# Fitting a helical minibinder to methyltransferase G

The target is ribosomal RNA small subunit methyltransferase G from Myxococcia: MTEHSARSDLERTCAEFELPFPGLLAEQLGTMLEVIAQGAAATNLVGDPSPAGVAEHVLEALVVAACWRSVHQDPAVIADIGAGAGIAAFTYALIWPQVVVYAVEPRRLRAEFIALASQRLAVANRVIVVQKSLASAVQTAALPANVQLADARAVWPASEWLPRALPLIGNDGLVALHVKGPIREAEQALAVGVEVAAARQVPGPRGNAVLLVMIRP

The starting binder has 63 residues: SKEEIIKKLKKIIGNLFQIAINLDQIKDEYGKENPELAKEIDKAIESLIDAIRAVSKLLDIVS

Predicted starting complex, target first:
């Protein structure tokens, strides 16, 4: 899939499913694709660095954002755990002009890539790279108190991710769960004390589904 | 031309990342059995990161 085709498909999907696609994201999507492609070994950094692969990551972040907007105003502080090449973090920074995203990425080369790419995207002041594991970031207080949205893509199953997210979020903080199956099945599988604040699914080859959950003690 | 210089610098940055990633793969594959190799690879990667940052400054100057 070419850059032009991937962008057009993303735009159509956003229009059809009412996902945010503001002009700044549209303008910077080409730069994001270029920066990812410049890391010629980026397949080890991001998995699929093609225009289609990057667009899928952008779409996943936009589904999270649509979920968030259904229940809250724009967030001020996001933690993006296992940020990889930073695609989700950049997307959040490009759709929410006041957000600060803490991109937690322990791998040195990935952390350096996020920092470089954030400069190229003119979001370096709003995407803060934390080159630590999540455990180390929590232990050393490298993240702000009261993160409003904690997101982790494909790092842990929900049963492991939720306990790790709890020390990050504030009283009204939400945790993003990325699921592949039907939303109703994912909701039914949630542990006691986990409440769904919003849910969204966008059709696609992978069945992009997101739950935003609160964790009550 | 300015555009040609920018294109070449971007390619150089990509090549430096590729070299660093290839070294990191060697460390992932063989480093557990050879801690000295892993340590020296980490030093080499650190030097490559410094080079990437330096070339990125060149790109900023031209842009």
């Amino acid at each position: 899939m070419t850059e032009h085709s991937a962008r057009s498909d993303l735009e159509r999907t956003c229009a059809e499913f009412e996902l945010p696609f503001p002009g700044l994201l549209a303008e910077q999507l080409g730069t994001m694709l270029e920066v990812i492609a410049q890391g010629a070994a980026a397949t080890n950094l991001v998995g699929d660095p093609s225009p289609a692969g990057v667009a899928e990551h952008v779409l996943e972040a936009l589904v999270v954002a649509a979920c968030w907007r259904s229940v809250h105003q724009d967030p001020a502080v996001i933690a993006d755990i296992g940020a990889g090449a930073g695609i989700a973090a950049f997307t959040y920074a490009l759709i929410w002009p006041q957000v600060v995203v803490y991109a937690v990425e322990p791998r040195r080369l990935r952390a350096e890539f996020i920092a470089l790419a954030s400069q190229r995207l003119a979001v370096a002041n709003r995407v803060i790279v934390v080159q630590k594991s999540l455990a180390s970031a929590v232990q050393t207080a490298a993240l702000p108190a009261n993160v409003q949205l904690a997101d982790a893509r494909a790092v842990w199953p929900a049963s492991e991710w939720l306990p790790r997210a709890l020390p990050l979020i504030g009283n009204d903080g939400l945790v993003a769960l990325h699921v592949k199956g039907p939303i109703r099945e994912a909701e039914q599988a949630l542990a006691v004390g986990v409440e769904v604040a919003a849910a969204r699914q966008v059709p696609g080859p992978r069945g992009n589904a997101v739950l935003l959950v609160m964790i009550r003690p | 031309s300015k555009e040609e210089i920018i294109k070449k610098l971007k390619k150089i940055i990509g090549n430096l990342f590729q070299i660093a990633i290839n070294l990191d793969q060697i460390k992932d594959e063989y480093g557990k059995e050879n801690p000295e190799l892993a340590k020296e690879i980490d030093k080499a990667i650190e030097s490559l990161i410094d080079a990437i940052r330096a070339v990125s400054k060149l790109l900023d100057i031209v842009s």

The site spans a target helix bearing E34 and Q38, a loop around N44, and another helix where charged R108, E112 and R120 accompany nonpolar L109, F113 and L116. Two binder helices face it. All structures and binding outcomes here are computed, and none has been tested experimentally. Each step alters the current lead, the best design so far.

## The target's F113 helix and the neighboring loop

Problem 1. Is this binder improved by K10->L/F17->K?

Solution. It appears not; predicted binding worsens greatly. On the binder's first helix, K10 forms a salt bridge with target E34, and F17 rests against target F113 and L116. The variant has no reliable placement. Losing the charge pair or putting lysine against a nonpolar patch could each be responsible.

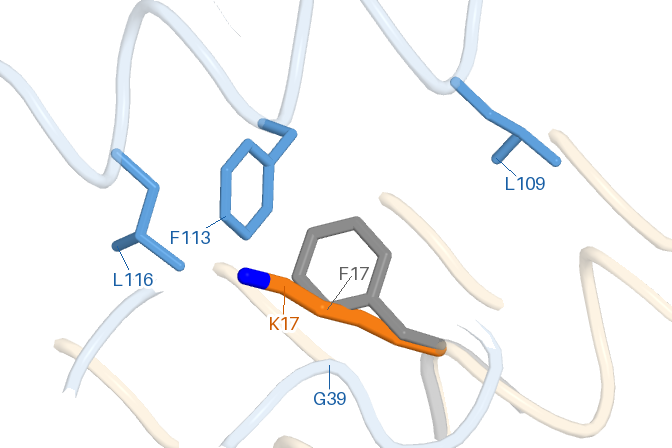
F17->K overlaid on the earlier pose, with the old side chain gray, the new one orange, and target G39, L109, F113 and L116 blue. These views use one predicted model apiece and draw its polar contacts as dashes; the discussion ignores those that don't recur across predictions.

Problem 2. Judge the F17->N variant: does binding drop?

Solution. Yes, predicted binding drops steeply, with no dependable pose. Small, polar asparagine probably cannot replace the ring's nonpolar contact with target F113 and L116.

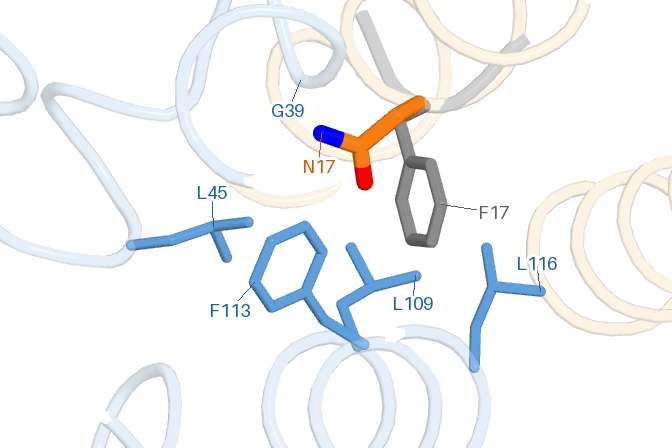
F17->N overlaid on the earlier pose, near target L109, F113 and L116.

Problem 3. With R53->W/S56->N, does the binder become less sticky?

Solution. No, it is predicted to become stickier, and this is now the current lead. On its second helix, R53's salt bridge to target E112 gives way to a hydrogen bond from W53, which also covers target A115 and L116. Binder N56 settles against target L116, which serine only grazed. Tryptophan's broad ring and NH seem suited to this mixed surface, though the two changes are not separated.

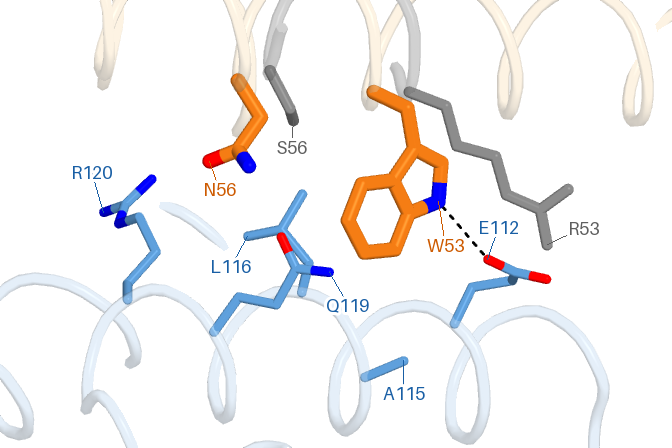
R53->W/S56->N beside target E112, A115, L116, Q119 and R120.

Problem 4. Is the interaction likely to be reinforced by I49->Y?

Solution. No, it is predicted to be badly undermined. Binder I49, on the second helix, nestles among target R108, L109 and E112. The variant cannot be placed confidently, perhaps because tyrosine is too long for that space.

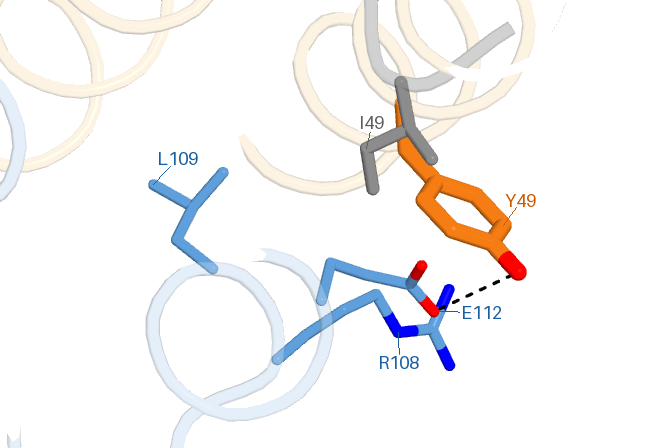
I49->Y beside target R108, L109 and E112.

Problem 5. What does I21->L do to the interaction?

Solution. Nothing notable; the modeled interaction holds. On the binder's first helix, leucine retains contact with target N44 and L109 but leaves target A42 and L45. A similar nonpolar shape seems sufficient. The current lead keeps I21.

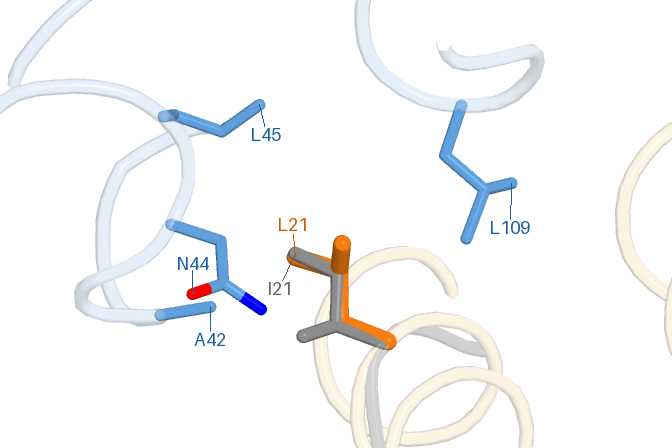
I21->L beside target A42, N44, L45 and L109.

Problem 6. Is the binder improved by F17->N/N56->T?

Solution. It appears not; predicted binding worsens sharply, leaving no trustworthy pose. Binder F17 and N56 touch target F113 and L116, respectively. Step 2 suggests that losing the ring is damaging enough, so threonine's effect is unknown.

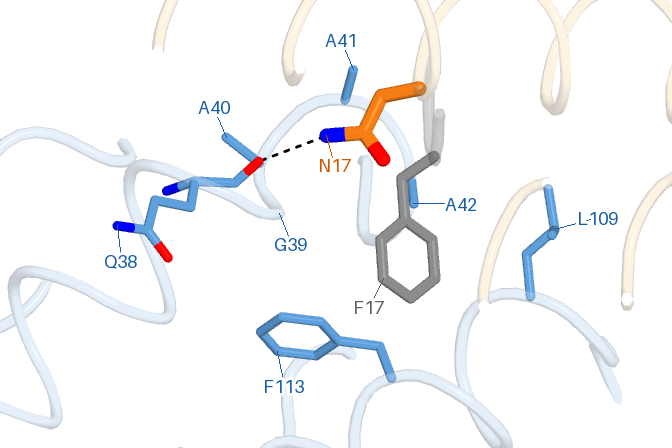
F17->N beside target G39, L109 and F113.

Problem 7. Judge the F17->I variant: does binding drop?

Solution. Yes, predicted binding drops, though less than with asparagine. Isoleucine touches target G39 instead of F113, and binder I21 loses target L109. Nonpolar character apparently helps, but the ring's reach seems to matter too.

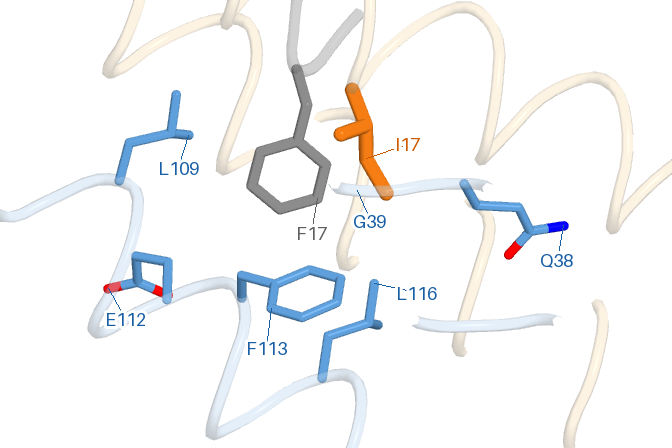
F17->I beside target G39, L109, F113 and L116.

## Around target R108 and L109

Problem 8. With D42->E, does the binder become less sticky?

Solution. No, it is predicted to be about equally sticky. Either acid on the binder's second helix pairs with target R108, so the extra length seems to add nothing. The current lead keeps D42.

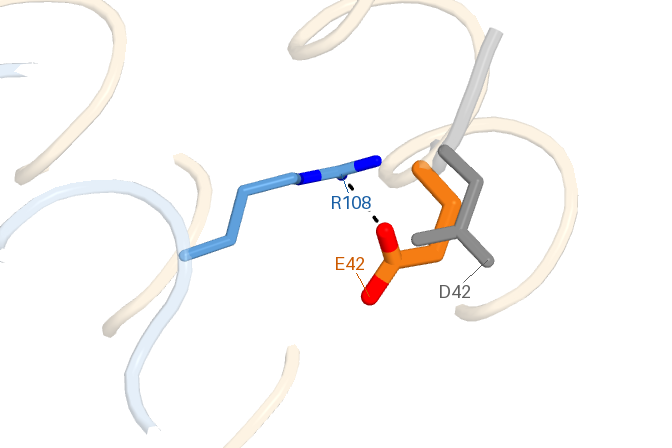
D42->E beside target R108.

Problem 9. Is the interaction likely to be reinforced by A20->V?

Solution. No, the predicted interaction is severely undermined, with no clear binding pose. Binder A20, on the first helix, lies against target L109. Branched valine probably crowds a spot where a methyl group fits.

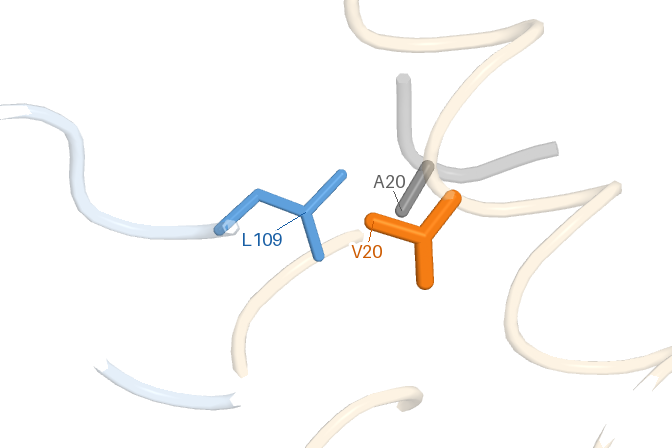
A20->V beside target L109.

Problem 10. What does I45->L do to the interaction?

Solution. Very little; predicted binding holds. Binder I45 touches target R108 and L109, whereas leucine makes no lasting contact, and binder D42 loses its salt bridge to target R108. These second-helix contacts appear dispensable, but I45 stays.

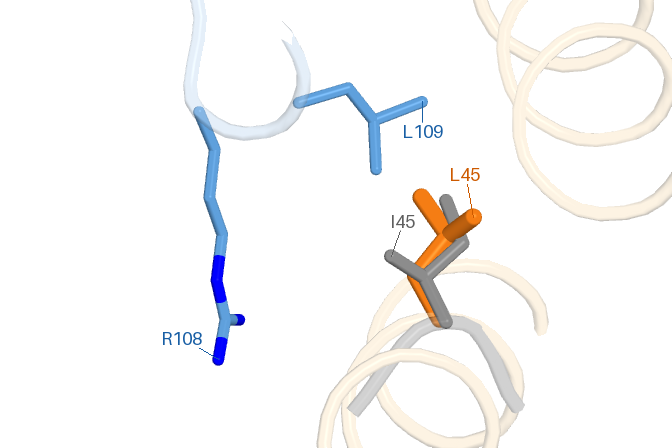
I45->L beside target R108 and L109.

Problem 11. Is the binder improved by A20->I/W53->K?

Solution. It appears not; predicted binding is far worse and the pose uncertain. Isoleucine may crowd target L109, as suspected for valine. Lysine could pair with target E112 but lacks tryptophan's broad face for target A115 and L116. Either change could be at fault.

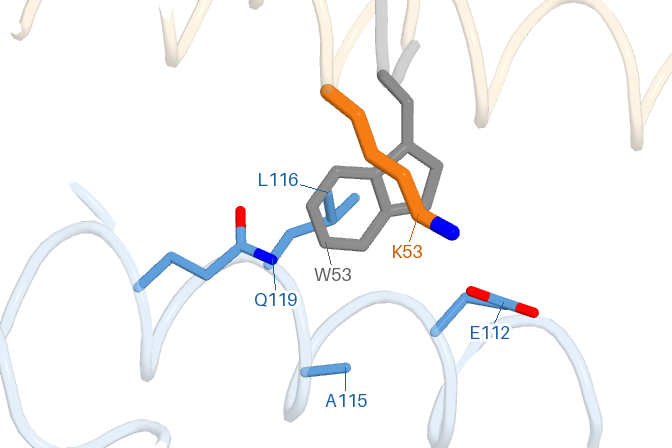
W53->K beside target E112, A115, L116 and Q119.

Problem 12. Judge the F17->Q/D24->L variant: does binding drop?

Solution. Yes, predicted binding plunges, and no convincing pose emerges. The binder gives up the ring against target F113 and an acid that pairs with target R107 and touches target L109. Earlier steps suggest that the ring's loss could suffice.

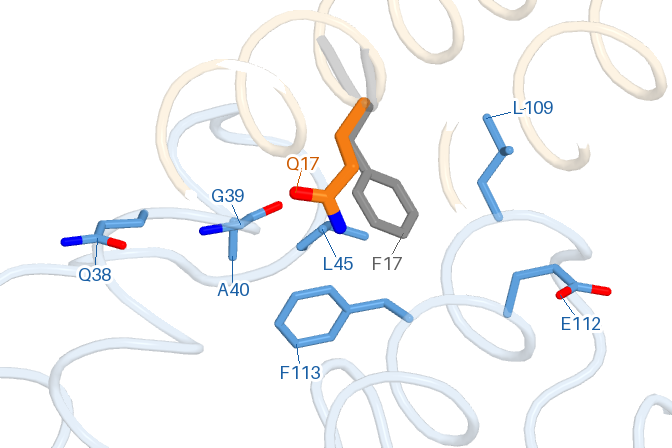
F17->Q overlaid on the earlier pose, near target G39, L109 and F113.

## The rim of the site and its center

Problem 13. With Q25->H, does the binder become less sticky?

Solution. No, its predicted stickiness is about the same. Binder Q25 only brushes target N44, while histidine rests against that loop residue and hydrogen-bonds to it. Binder Q18 meanwhile loses its packing against target A42, possibly offsetting the gain. The change is not kept.

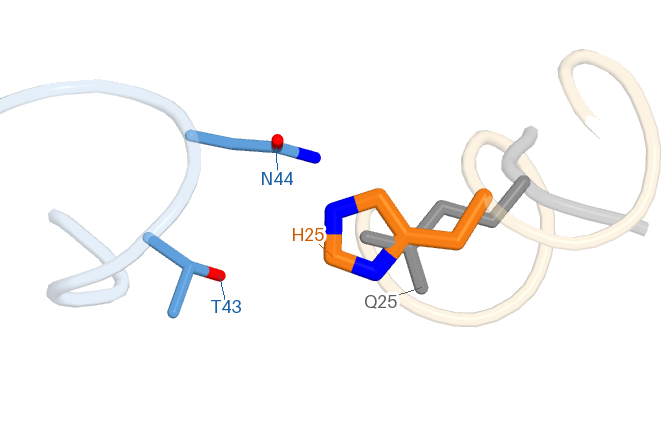
Q25->H beside target T43 and N44.

Problem 14. Is the interaction likely to be reinforced by K10->R/G14->M?

Solution. No, it is expected to stay much as it is. Arginine loses lysine's contacts with target E34 and Q38, suggesting that the salt bridge contributes little. Glycine skims target Q38, and methionine, despite its size, only skims target G39 and A42. Neither change is kept.

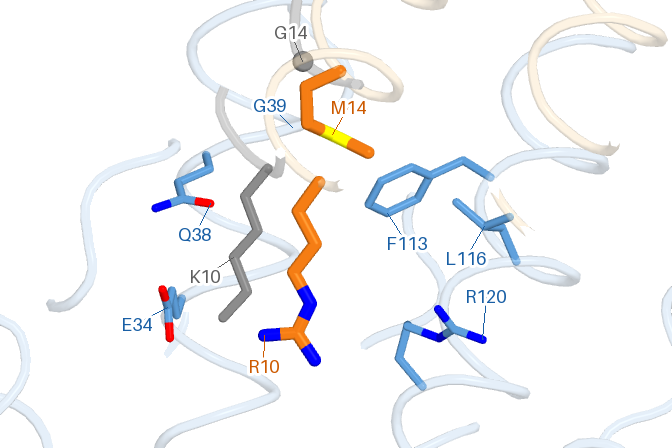
K10->R/G14->M beside target E34, Q38, G39 and R120.

Problem 15. What does I13->L/K27->Y do to the interaction?

Solution. Nothing notable is predicted. Leucine reaches target L116 where isoleucine has no steady contact. Tyrosine removes a positive charge near target R108 but finds no partner. The contacts do not explain why these plausible gains bring no benefit, and the current lead stands.

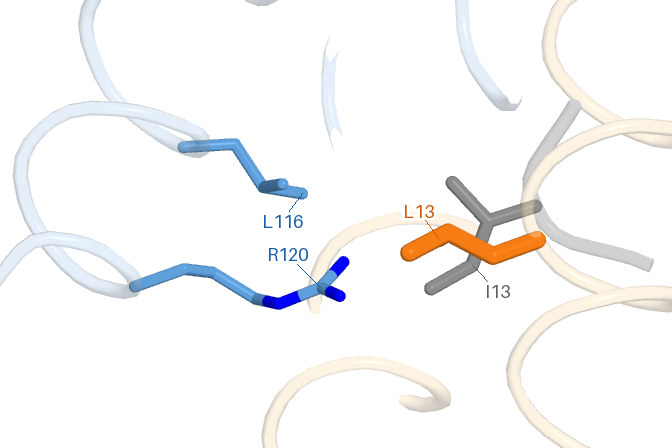
I13->L beside target L116 and R120.

Problem 16. Is the binder improved by Q18->K/L58->A?

Solution. It appears so; predicted binding improves, and both changes enter the current lead. Binder Q18 touches target A42 and hydrogen-bonds to its backbone, whereas lysine leans on target A41. Binder position 58 has no stable target contact before or after. These contacts leave the gain unexplained.

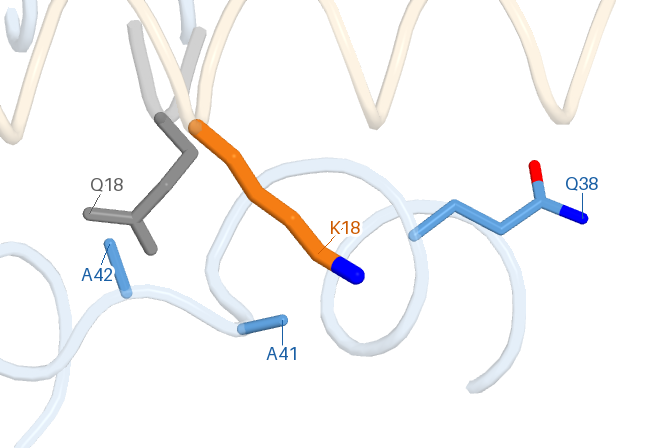
Q18->K beside target Q38, A41 and A42.

Problem 17. Judge the D24->I/I49->Y variant: does binding drop?

Solution. Yes, computed binding drops heavily, without a credible pose. Isoleucine removes the acid paired with target R107, while tyrosine may again crowd target R108, L109 and E112. Step 4 suggests that tyrosine alone could account for this.

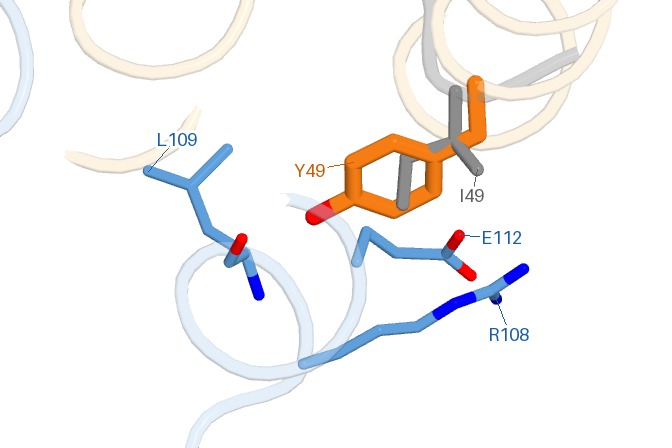
I49->Y beside target R108, L109 and E112.

Problem 18. With K10->Y, does the binder become less sticky?

Solution. No, it is predicted to be stickier, and the change is kept. Tyrosine trades the salt bridge to target E34 for packing against target E34, V35, Q38 and R120. Binder N56 also gains a hydrogen bond to target R120. A neutral ring spanning both target helices seems to suit this spot better than a positive charge.

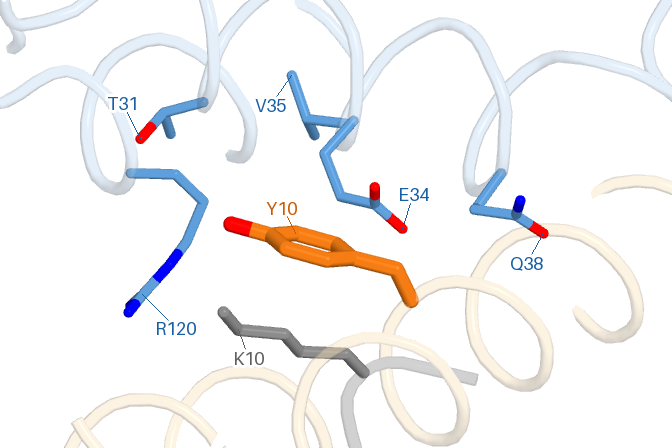
K10->Y beside target T31, E34, V35, Q38 and R120.

## The whole interface

The best design carries K10->Y/Q18->K/R53->W/S56->N/L58->A and is predicted to bind far better than the start: SKEEIIKKLYKIIGNLFKIAINLDQIKDEYGKENPELAKEIDKAIESLIDAIWAVNKALDIVS

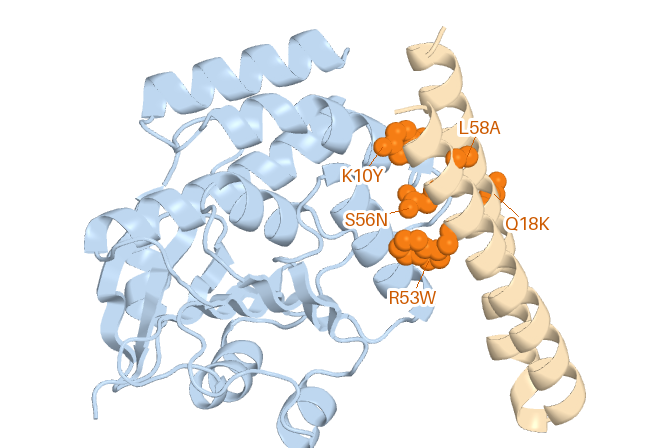
The final complex, with the target pale blue, the binder pale orange, and side chains that differ from the start as orange spheres.

The predictions favor a closely fitted nonpolar center: the binder's aromatic F17 against target F113, small A20 against target L109, and compact I49 among target R108, L109 and E112. Beside it, they favor binder Y10 across the two target helices, and the binder pair W53 and N56, which combines packing on target L116 with hydrogen bonds. Binder K18 and A58 help as a pair for unclear reasons.

In the final model, binder acids D24, D42 and E46 pair with target R108, and binder D60 with target R120, though their individual worth is unproven. Binder positions 21, 25, 42 and 45 tolerate the replacements tried. The predictions argue against replacing the binder's ring at 17, especially with a polar side chain, and against adding bulk at 20 or 49.